# Fitting a nanobody to phosphopantetheine adenylyltransferase

A site that mixes greasy side chains with charged and polar groups poses two problems at once. A binder must cover the nonpolar surface, yet compensate each polar group that it strips of water. The helices and loops of this site on *Clostridium botulinum* phosphopantetheine adenylyltransferase present such a mixture.

Target sequence: MKVAVYPGSFDPITNGHLDIIERGSKVFDKLIIGVLVNVDKKGLFEIEERVELIKKVTKHIKNVEVISFNGLLIDFLKAYNAKIILKGLRAVSDFEYEFKMALMNNKLDPDIETVFMMTSAQYSYLSSSSVKQVAKFGGCIEGLVPKEIISDVVRRSKI

Starting nanobody: EVQLVESGGGLVQAGGSLRLFCAASGFISEFDIMAWLRQAPGKRREWVAMIFGGVLKKYADSVKDRFTISRDNAKNTVSLQMNSLKPEDTAIYFCAAMDNPYHEDEPPEVHWGQGTQVTVSS

A model of the two together, with the target as the first chain:
């Protein structure tokens, strides 16, 4: 049974993230969306809100579970009997950082593998931060985030 | 320090066309997102068009099918082709450039041009 964890802040989840989730769910027997708590940073959405937004847009995918966590990613994988970290790569500039992180996690637990999935070309320049900035301009975020959460993102960005 | 300079503005009759250009002092290939915004007298600045990389293009509903954003990395320019212009398109048009940060929770750095006036007479 191949269980993978896709970790991230997801603040908010974007269509780039959803693309990786949909494709990853077809590769692994179970995919856990790990919502990382970052105590040092204030997000657009609270952790519980992020979890609910992700659940809303992934409810059509049967083998996906959404769980928040704090602390080390490798401890989270151990707690859920997962041996695979799924990471998306947007552009070439992401690779060096992600490769170093993958090596570090493998050194901490040699049974852990990191699998990279290239973001589709149309989403390769898309991030949660870009979405937030577009929303601040009053711009249309249709096609950038799942349509089910557009109103939530717009409303929160006005505050 | 990146500087953006708009050109191509002017006076045009309703139904006419204009092409705006945005030139950068640095390489536009370094910016993940380029955009055009506009500000009419007495109104808030609004987005008009955005291009992500050179692949994904988004337009405000009011300009959809009339305006086309294009990115030419070889000429280091972003352009906005404006067709079938209407008096309500009268505004100062601004070019903007944004980076995607490595970390999702960091805000992008936004660079603005000074604007170019477009006036559409009825």
């Amino acid at each position: 049974m191949k269980v993978a964890v896709y970790p991230g802040s997801f603040d908010p989840i974007t269509n780039g993230h959803l693309d990786i989730i949909e494709r990853g769910s077809k590769v692994f027997d179970k995919l856990i969306i790990g919502v990382l708590v970052n105590v040092d940073k204030k997000g657009l959405f609270e952790i519980e809100e992020r979890v609910e937004l992700i659940k809303k847009v992934t409810k059509h995918i049967k083998n996906v579970e959404v769980i928040s966590f704090n602390g080390l990613l490798i401890d989270f994988l151990k707690a859920y009997n997962a041996k695979i970290i799924l990471k998306g790569l947007r552009a070439v500039s992401d690779f060096e950082y992600e490769f170093k992180m993958a090596l570090m996690n493998n050194k901490l637990d040699p049974d852990i593998e990191t699998v990279f999935m290239m973001t589709s070309a149309q989403y390769s320049y898309l991030s949660s931060s870009s979405v937030k900035q577009v929303a601040k301009f009053g711009g249309c975020i249709e096609g950038l985030v799942p349509k089910e959460i557009i109103s939530d993102v717009v409303r929160r960005s006005k505050i | 320090e990146v500087q953006l300079v708009e050109s191509g503005g002017g006076l045009v009759q309703a139904g006419g066309s204009l092409r705006l250009f945005c030139a950068a002092s640095g390489f536009i290939s370094e910016f993940d997102i380029m955009a055009w915004l506009r500000q009419a007298p007495g109104k808030r600045r609004e987005w008009v068009a955005m291009i992500f990389g050179g692949v994904l293009k988004k337009y405000a509903d009011s300009v959809k099918d009339r305006f086309t954003i294009s990115r030419d990395n070889a000429k280091n320019t972003v352009s906005l082709q404006m067709n079938s212009l209407k008096p309500e398109d009268t505004a100062i048009y601004f070019c903007a450039a944004m980076d995607n940060p490595y970390h999702e929770d960091e805000p992008p750095e936004v660079h603005w041009g000074q604007g170019t006036q477009v006036t559409v007479s009825s």

All structures and binding effects here come from computation, not experiment. Numbering runs sequentially along each chain rather than following an antibody scheme. Each trial makes replacements in the baseline, the best binder so far, within its binding loops, CDR1 to CDR3.

## Trial 1

Phenylalanine 52 to tryptophan, glycine 53 to leucine and leucine 56 to threonine together likely leave binding unchanged, according to the model. Neither the start nor this CDR2 variant docks reliably, so there are no contacts to compare.

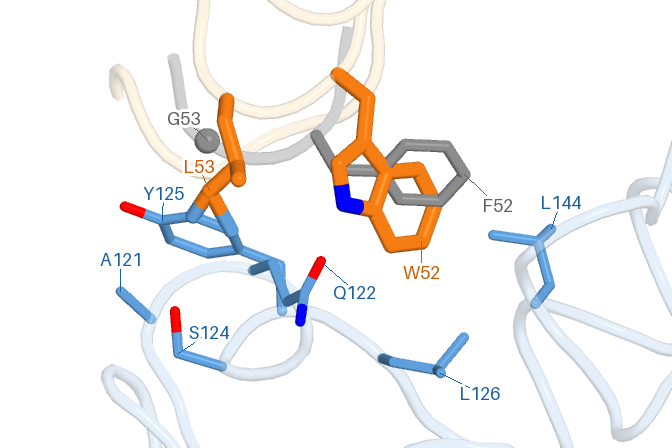
Phenylalanine 52 to tryptophan and glycine 53 to leucine near target Tyr125 and Leu144, with old side chains gray, new ones orange and target residues blue. The close-ups each come from a single predicted structure, whose polar contacts are dashed; only those that persist from model to model count as bonds in the text.

## Trial 2

The variant with isoleucine 33 to glutamine, methionine 50 to tyrosine and glutamate 104 to serine loses to the baseline on predicted affinity. All three loops change, and without a dependable structure the cause stays open.

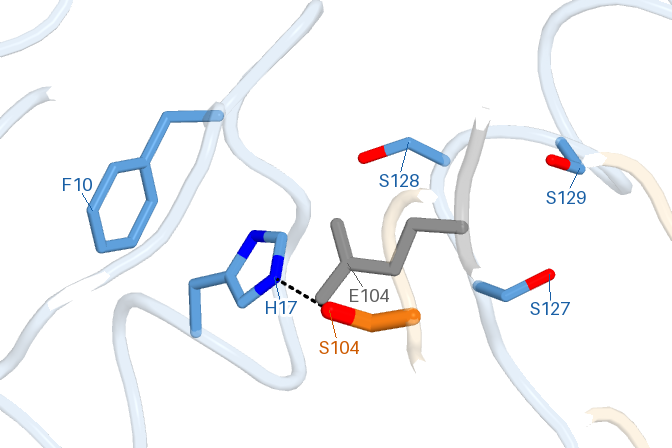
Glutamate 104 to serine, with target His17 and Ser129.

## Trial 3

With glycine 53 to tyrosine in CDR2 and asparagine 100 to threonine in CDR3, the binder is predicted to grip worse. Losing glycine and adding a branched side chain can both restrict a loop, but no reliable contacts test that explanation.

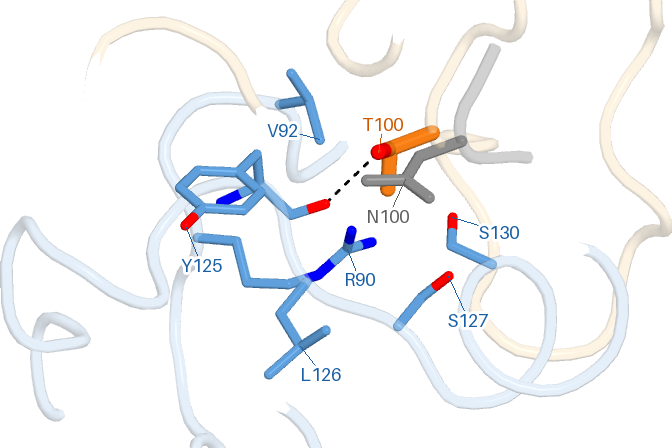
Asparagine 100 to threonine, with target Arg90 and Tyr125.

## Trial 4

Carrying lysine 58 to serine and glutamate 104 to aspartate, the binder matches the baseline in computed binding strength. CDR2 loses a positive charge and a CDR3 acid shortens, while placement on the target remains uncertain.

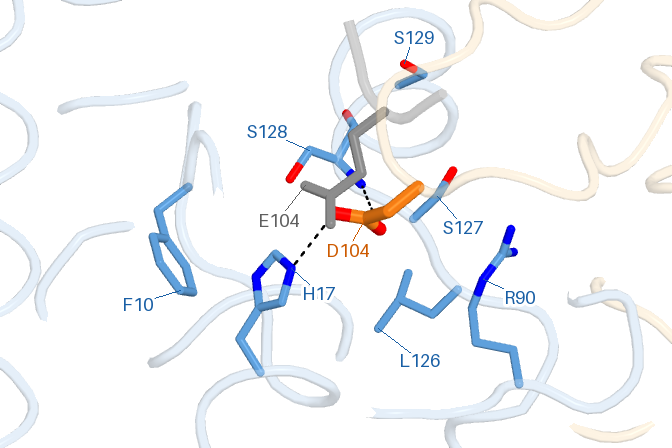
Glutamate 104 to aspartate, with target His17 and Ser128.

## Trial 5

The model suggests that tyrosine 102 to alanine, histidine 103 to tryptophan and glutamate 106 to leucine together diminish binding. CDR3 becomes less polar without finding a convincing fit.

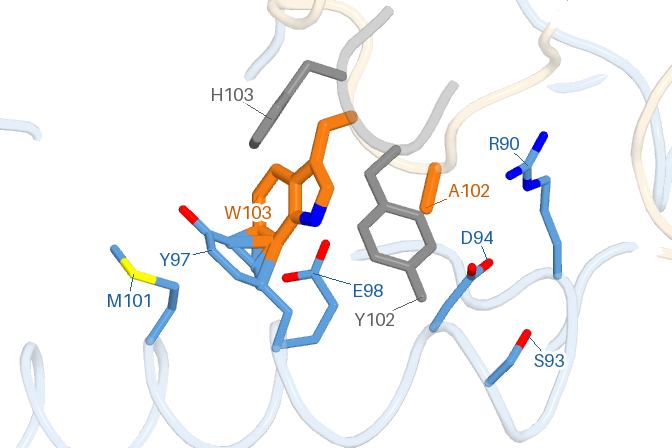
Tyrosine 102 to alanine and histidine 103 to tryptophan, with target Asp94 and Tyr97.

## Trial 6

The variant with lysine 58 to serine and tyrosine 102 to proline ties with the baseline on predicted affinity. Proline constrains the CDR3 backbone, but the complex remains poorly defined.

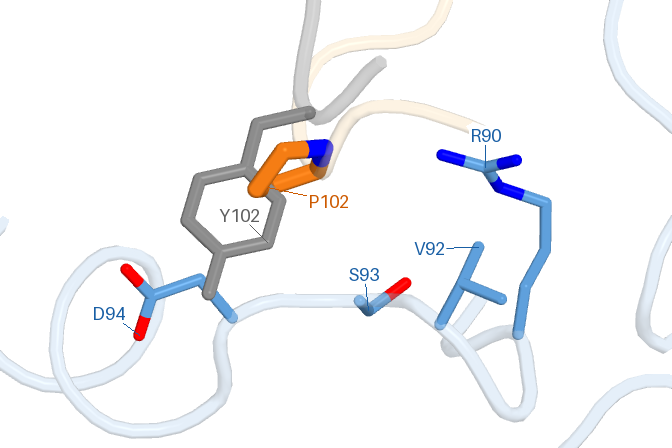
Tyrosine 102 to proline, with target Arg90 and Asp94.

## Trial 7

With lysine 58 to arginine, glutamate 106 to serine and proline 108 to aspartate, the modelled grip worsens. CDR2 keeps its charge while CDR3 relocates one; the docking is too uncertain to explain the loss.

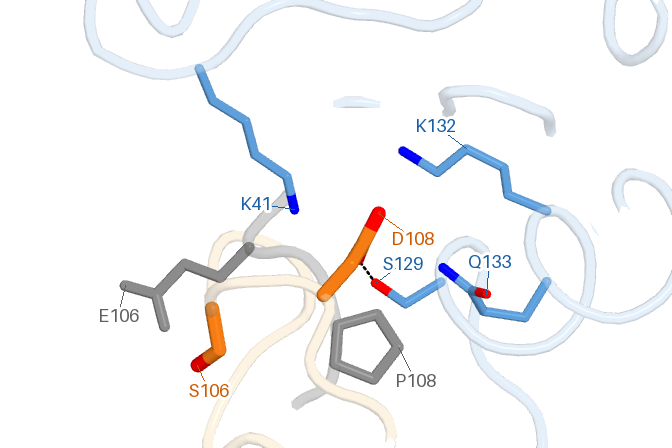
Proline 108 to aspartate and glutamate 106 to serine near target Lys41 and Ser129, with the old binder overlaid on the new pose.

## Trial 8

Carrying phenylalanine 52 to tyrosine and methionine 98 to leucine, the binder forms a stronger predicted interaction than the baseline. Both replacements are carried forward.

A credible complex now appears. In CDR2, Tyr52 rests against target Leu144 and hydrogen-bonds to the backbone of target Gln122, which a phenylalanine side chain cannot do. In CDR3, Leu98 lies against target Gln133 and Phe137, plausibly a good fit for a compact nonpolar group on this helix. Either replacement could account for the gain.

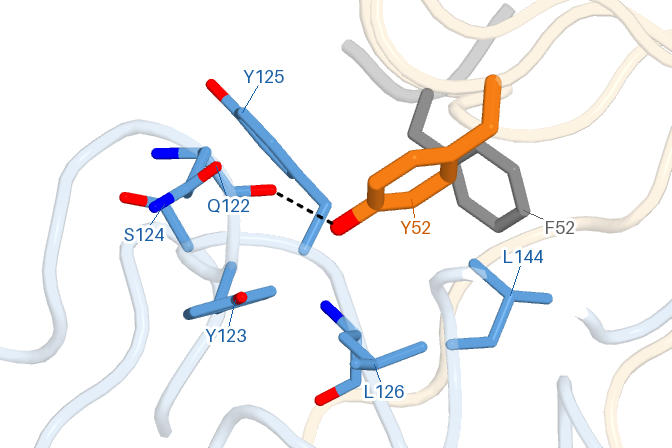
Phenylalanine 52 to tyrosine, with target Gln122 and Leu144.

## Trial 9

By the model's account, aspartate 32 to methionine and glutamate 104 to tyrosine likely diminish binding sharply. In the baseline, CDR1's Asp32 touches target Tyr125, while binder Glu104 hydrogen-bonds to target His17 and shares a backbone hydrogen bond with target Ser129. The variant no longer docks reliably. A large ring may suit that polar spot poorly, though two acids disappear at once.

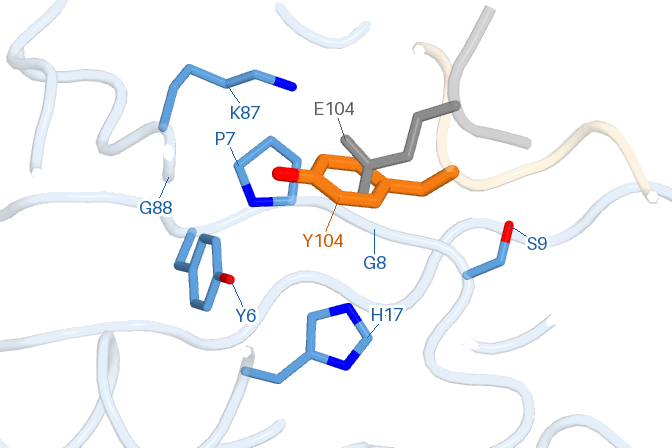
Glutamate 104 to tyrosine near target Ser9 and His17, with the old binder overlaid on the new pose.

## Trial 10

The variant with tyrosine 52 to phenylalanine, leucine 98 to phenylalanine and glutamate 104 to aspartate loses on predicted affinity. The old residues reach target Leu144, Phe137 and His17, respectively; the new ones have no dependable placement. With separate patches disturbed together, none can take the blame alone.

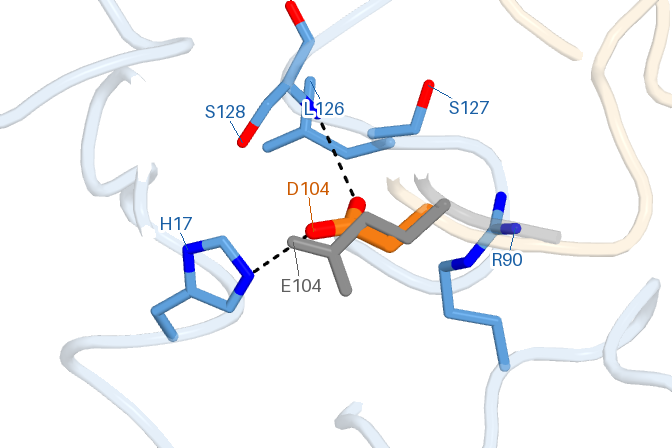
Glutamate 104 to aspartate, with target His17 and Arg90.

## Trial 11

With tyrosine 52 to phenylalanine, aspartate 105 to tyrosine and glutamate 106 to histidine, the binder is expected to grip far worse. Baseline Asp105 hydrogen-bonds to target Ser9, and baseline Glu106 shares a backbone hydrogen bond with target Ser129. The variant has no settled fit, perhaps because rings replace acids beside small polar partners.

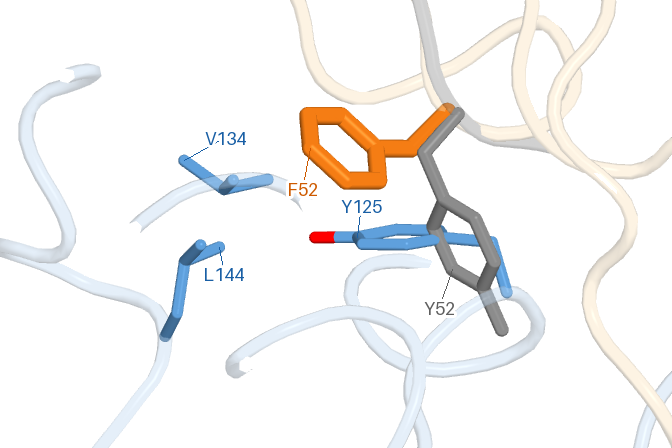
Tyrosine 52 to phenylalanine near target Tyr125 and Leu144, with the old binder overlaid on the new pose.

## Trial 12

Carrying leucine 56 to tyrosine, lysine 58 to asparagine and asparagine 100 to tyrosine, the binder forms a much weaker predicted interaction. In the baseline, Leu56 touches target Gly143, Lys58 makes a salt bridge with target Glu142, and Asn100 hydrogen-bonds to target Arg90 and the target's Tyr125 backbone. Reliable docking is lost, possibly through removing the charge pair or crowding the small amide's site.

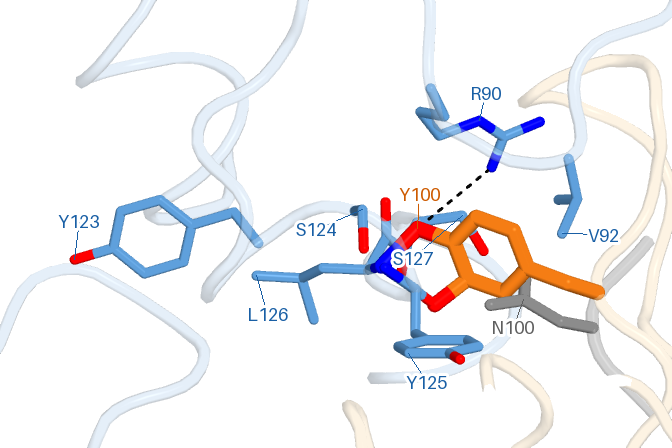
Asparagine 100 to tyrosine, with target Arg90 and Tyr125.

## Trial 13

From what the model says, tyrosine 52 to phenylalanine with histidine 103 to tyrosine likely has little effect. Binder Phe52 still meets target Leu144 but lacks the hydrogen bond. Binder Tyr103 retains contact with target Tyr97 but leaves target Asp94. The hydroxyl at 52 seems dispensable here, although new CDR1 contacts with target Ala91 and Tyr125 may compensate.

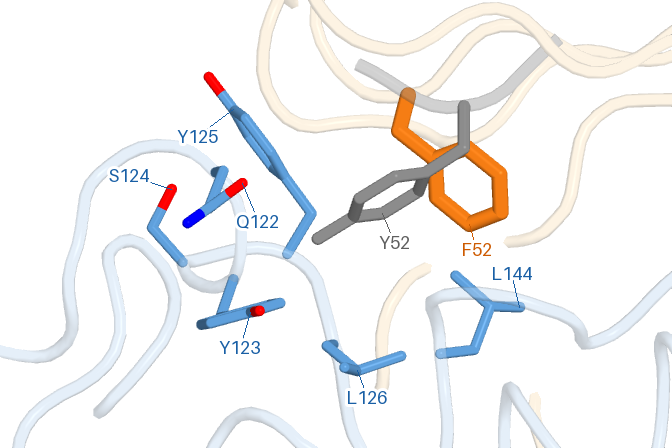
Tyrosine 52 to phenylalanine, with target Gln122 and Leu144.

## Trial 14

The variant with tyrosine 102 to proline and glutamate 104 to aspartate ties on computed affinity. Position 102 trades target Val92 for target Ser93 and Asp94. The shorter acid still hydrogen-bonds to target His17 and adds target Ser128. Binder Lys58 loses its salt bridge, however, so gains and losses may cancel.

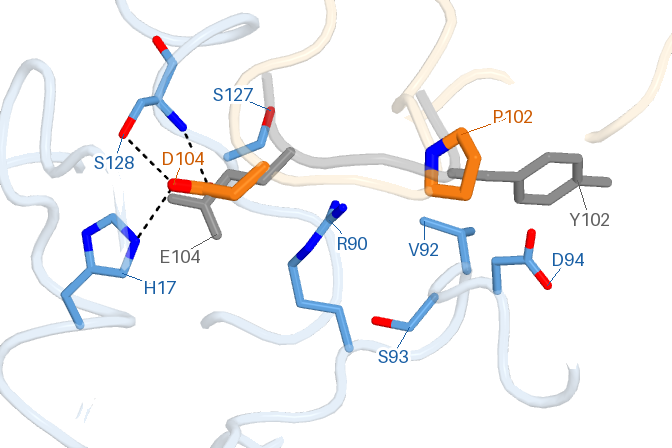
Glutamate 104 to aspartate and tyrosine 102 to proline, with target His17, Asp94 and Ser128.

## Trial 15

With tyrosine 102 to glutamate and valine 110 to leucine, the predicted grip is about the same. Binder Glu102 gives up target Val92 but keeps the backbone hydrogen bond with target Arg90, which apparently needs no aromatic ring. Later in CDR3, leucine meets target Gln133 and Phe137 just as valine does.

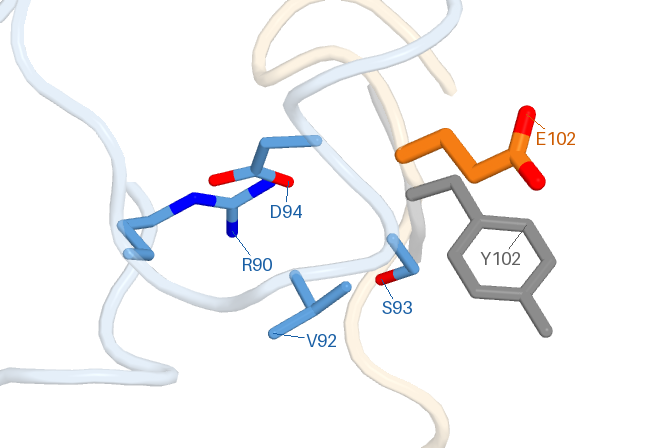
Tyrosine 102 to glutamate, with target Arg90 and Val92.

## Trial 16

Carrying glycine 54 to asparagine and tyrosine 102 to proline, the binder forms a stronger modelled interaction and becomes the baseline.

Neither residue at CDR2 position 54 touches the target consistently. Binder Pro102 keeps the backbone bond with target Arg90 and shifts from target Val92 to Asp94, while binder Met50 gains target Phe137. Proline may steady the loop, but its earlier combinations only tied, so it cannot take sole credit.

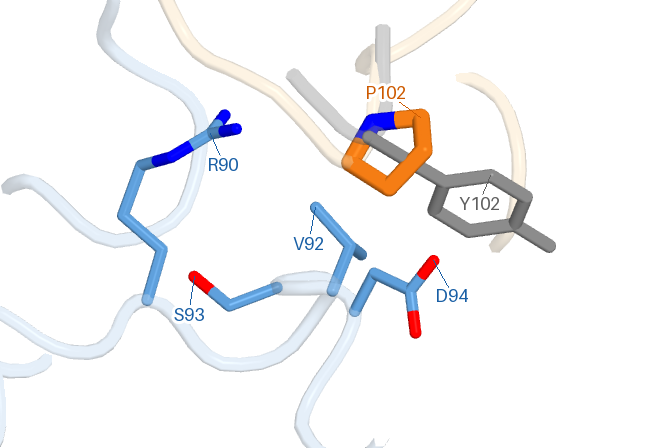
Tyrosine 102 to proline, with target Arg90, Val92 and Asp94.

## Trial 17

The model indicates that leucine 98 to phenylalanine with proline 102 to tyrosine likely diminishes binding. Both positions keep their partners, and the tyrosine adds target Val92. Despite new CDR1 contacts, binder Met50 loses target Val134, Phe137 and Gly139. The larger ring at 98 may disrupt nearby packing, consistent with trial 10, though removing proline could also matter.

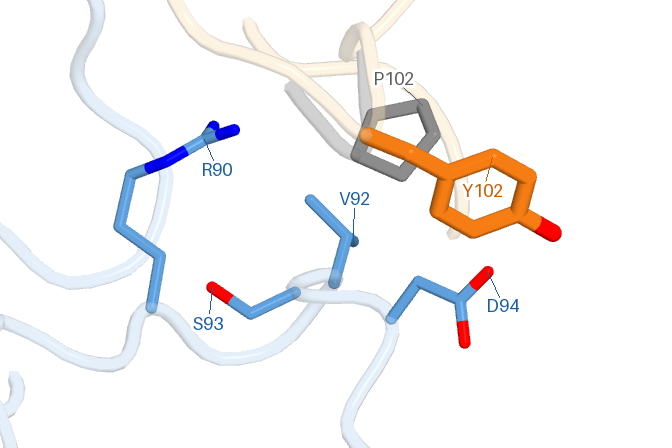
Proline 102 to tyrosine, with target Val92 and Asp94.

## Trial 18

The variant with aspartate 99 to lysine, proline 108 to alanine and glutamate 109 to lysine wins on predicted affinity, and all three CDR3 replacements are kept.

Binder Pro108 rests against target Ser129 and Gln133, whereas Ala108 forms backbone hydrogen bonds with both. Alanine restores a backbone NH and relaxes proline's geometry, which may permit this. Binder Asn100 also exchanges its bond to target Arg90 for one to target Ser127. Positions 99 and 109 make no lasting contact before or after, but their charge reversals could act at a distance.

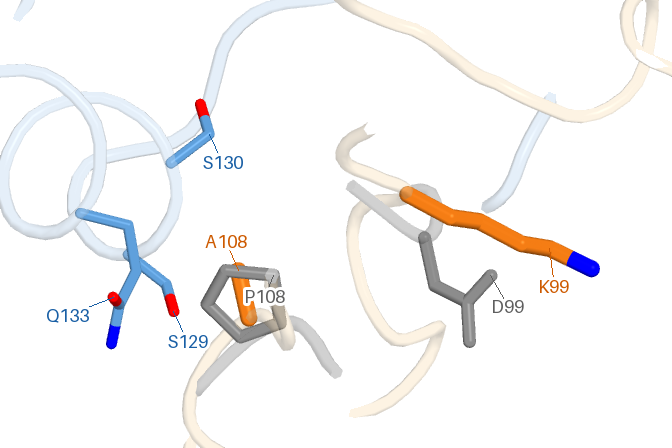
Proline 108 to alanine and aspartate 99 to lysine, with target Ser129 and Gln133.

## What this target wants

The best design combines the replacements from trials 8, 16 and 18. It is predicted to bind far better than the start, with moderate confidence in its interface.

Final nanobody: EVQLVESGGGLVQAGGSLRLFCAASGFISEFDIMAWLRQAPGKRREWVAMIYGNVLKKYADSVKDRFTISRDNAKNTVSLQMNSLKPEDTAIYFCAALKNPPHEDEPAKVHWGQGTQVTVSS

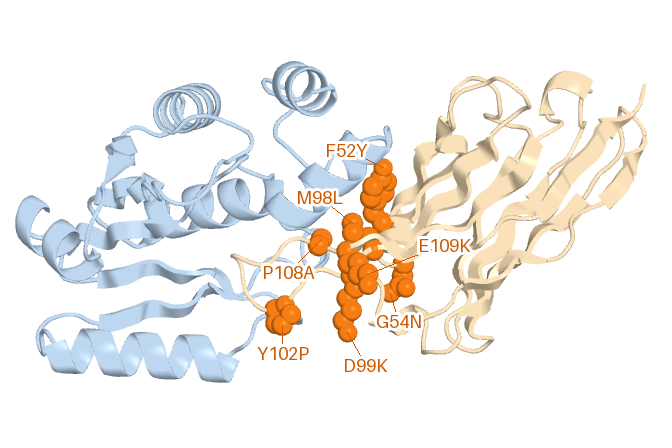
The final complex, with the target pale blue, the binder pale orange and side chains that differ from the start as orange spheres.

The predictions favor nonpolar cover around target Val134 and Phe137, supplied by binder Ile33 and Met50 and framework Leu37 and Trp112, with framework Trp47 on the adjoining target loop. They also favor leucine at binder position 98, an aromatic ring at 52 against target Leu144, and a positive charge at 58 facing target Glu142.

Along CDR3, the favored design uses compact residues and hydrogen bonds. Binder Asn100 bonds to target Tyr125, Ser127 and Ser130; binder Pro102 and His103 meet target Asp94; and binder positions 105, 106 and 108 make backbone bonds around target Lys41, Ser129 and Gln133.

The predictions argue against phenylalanine at binder position 98 and bulky rings at 100 or 104 to 106. Because every replacement was tested alongside others, these preferences remain inferences from combinations.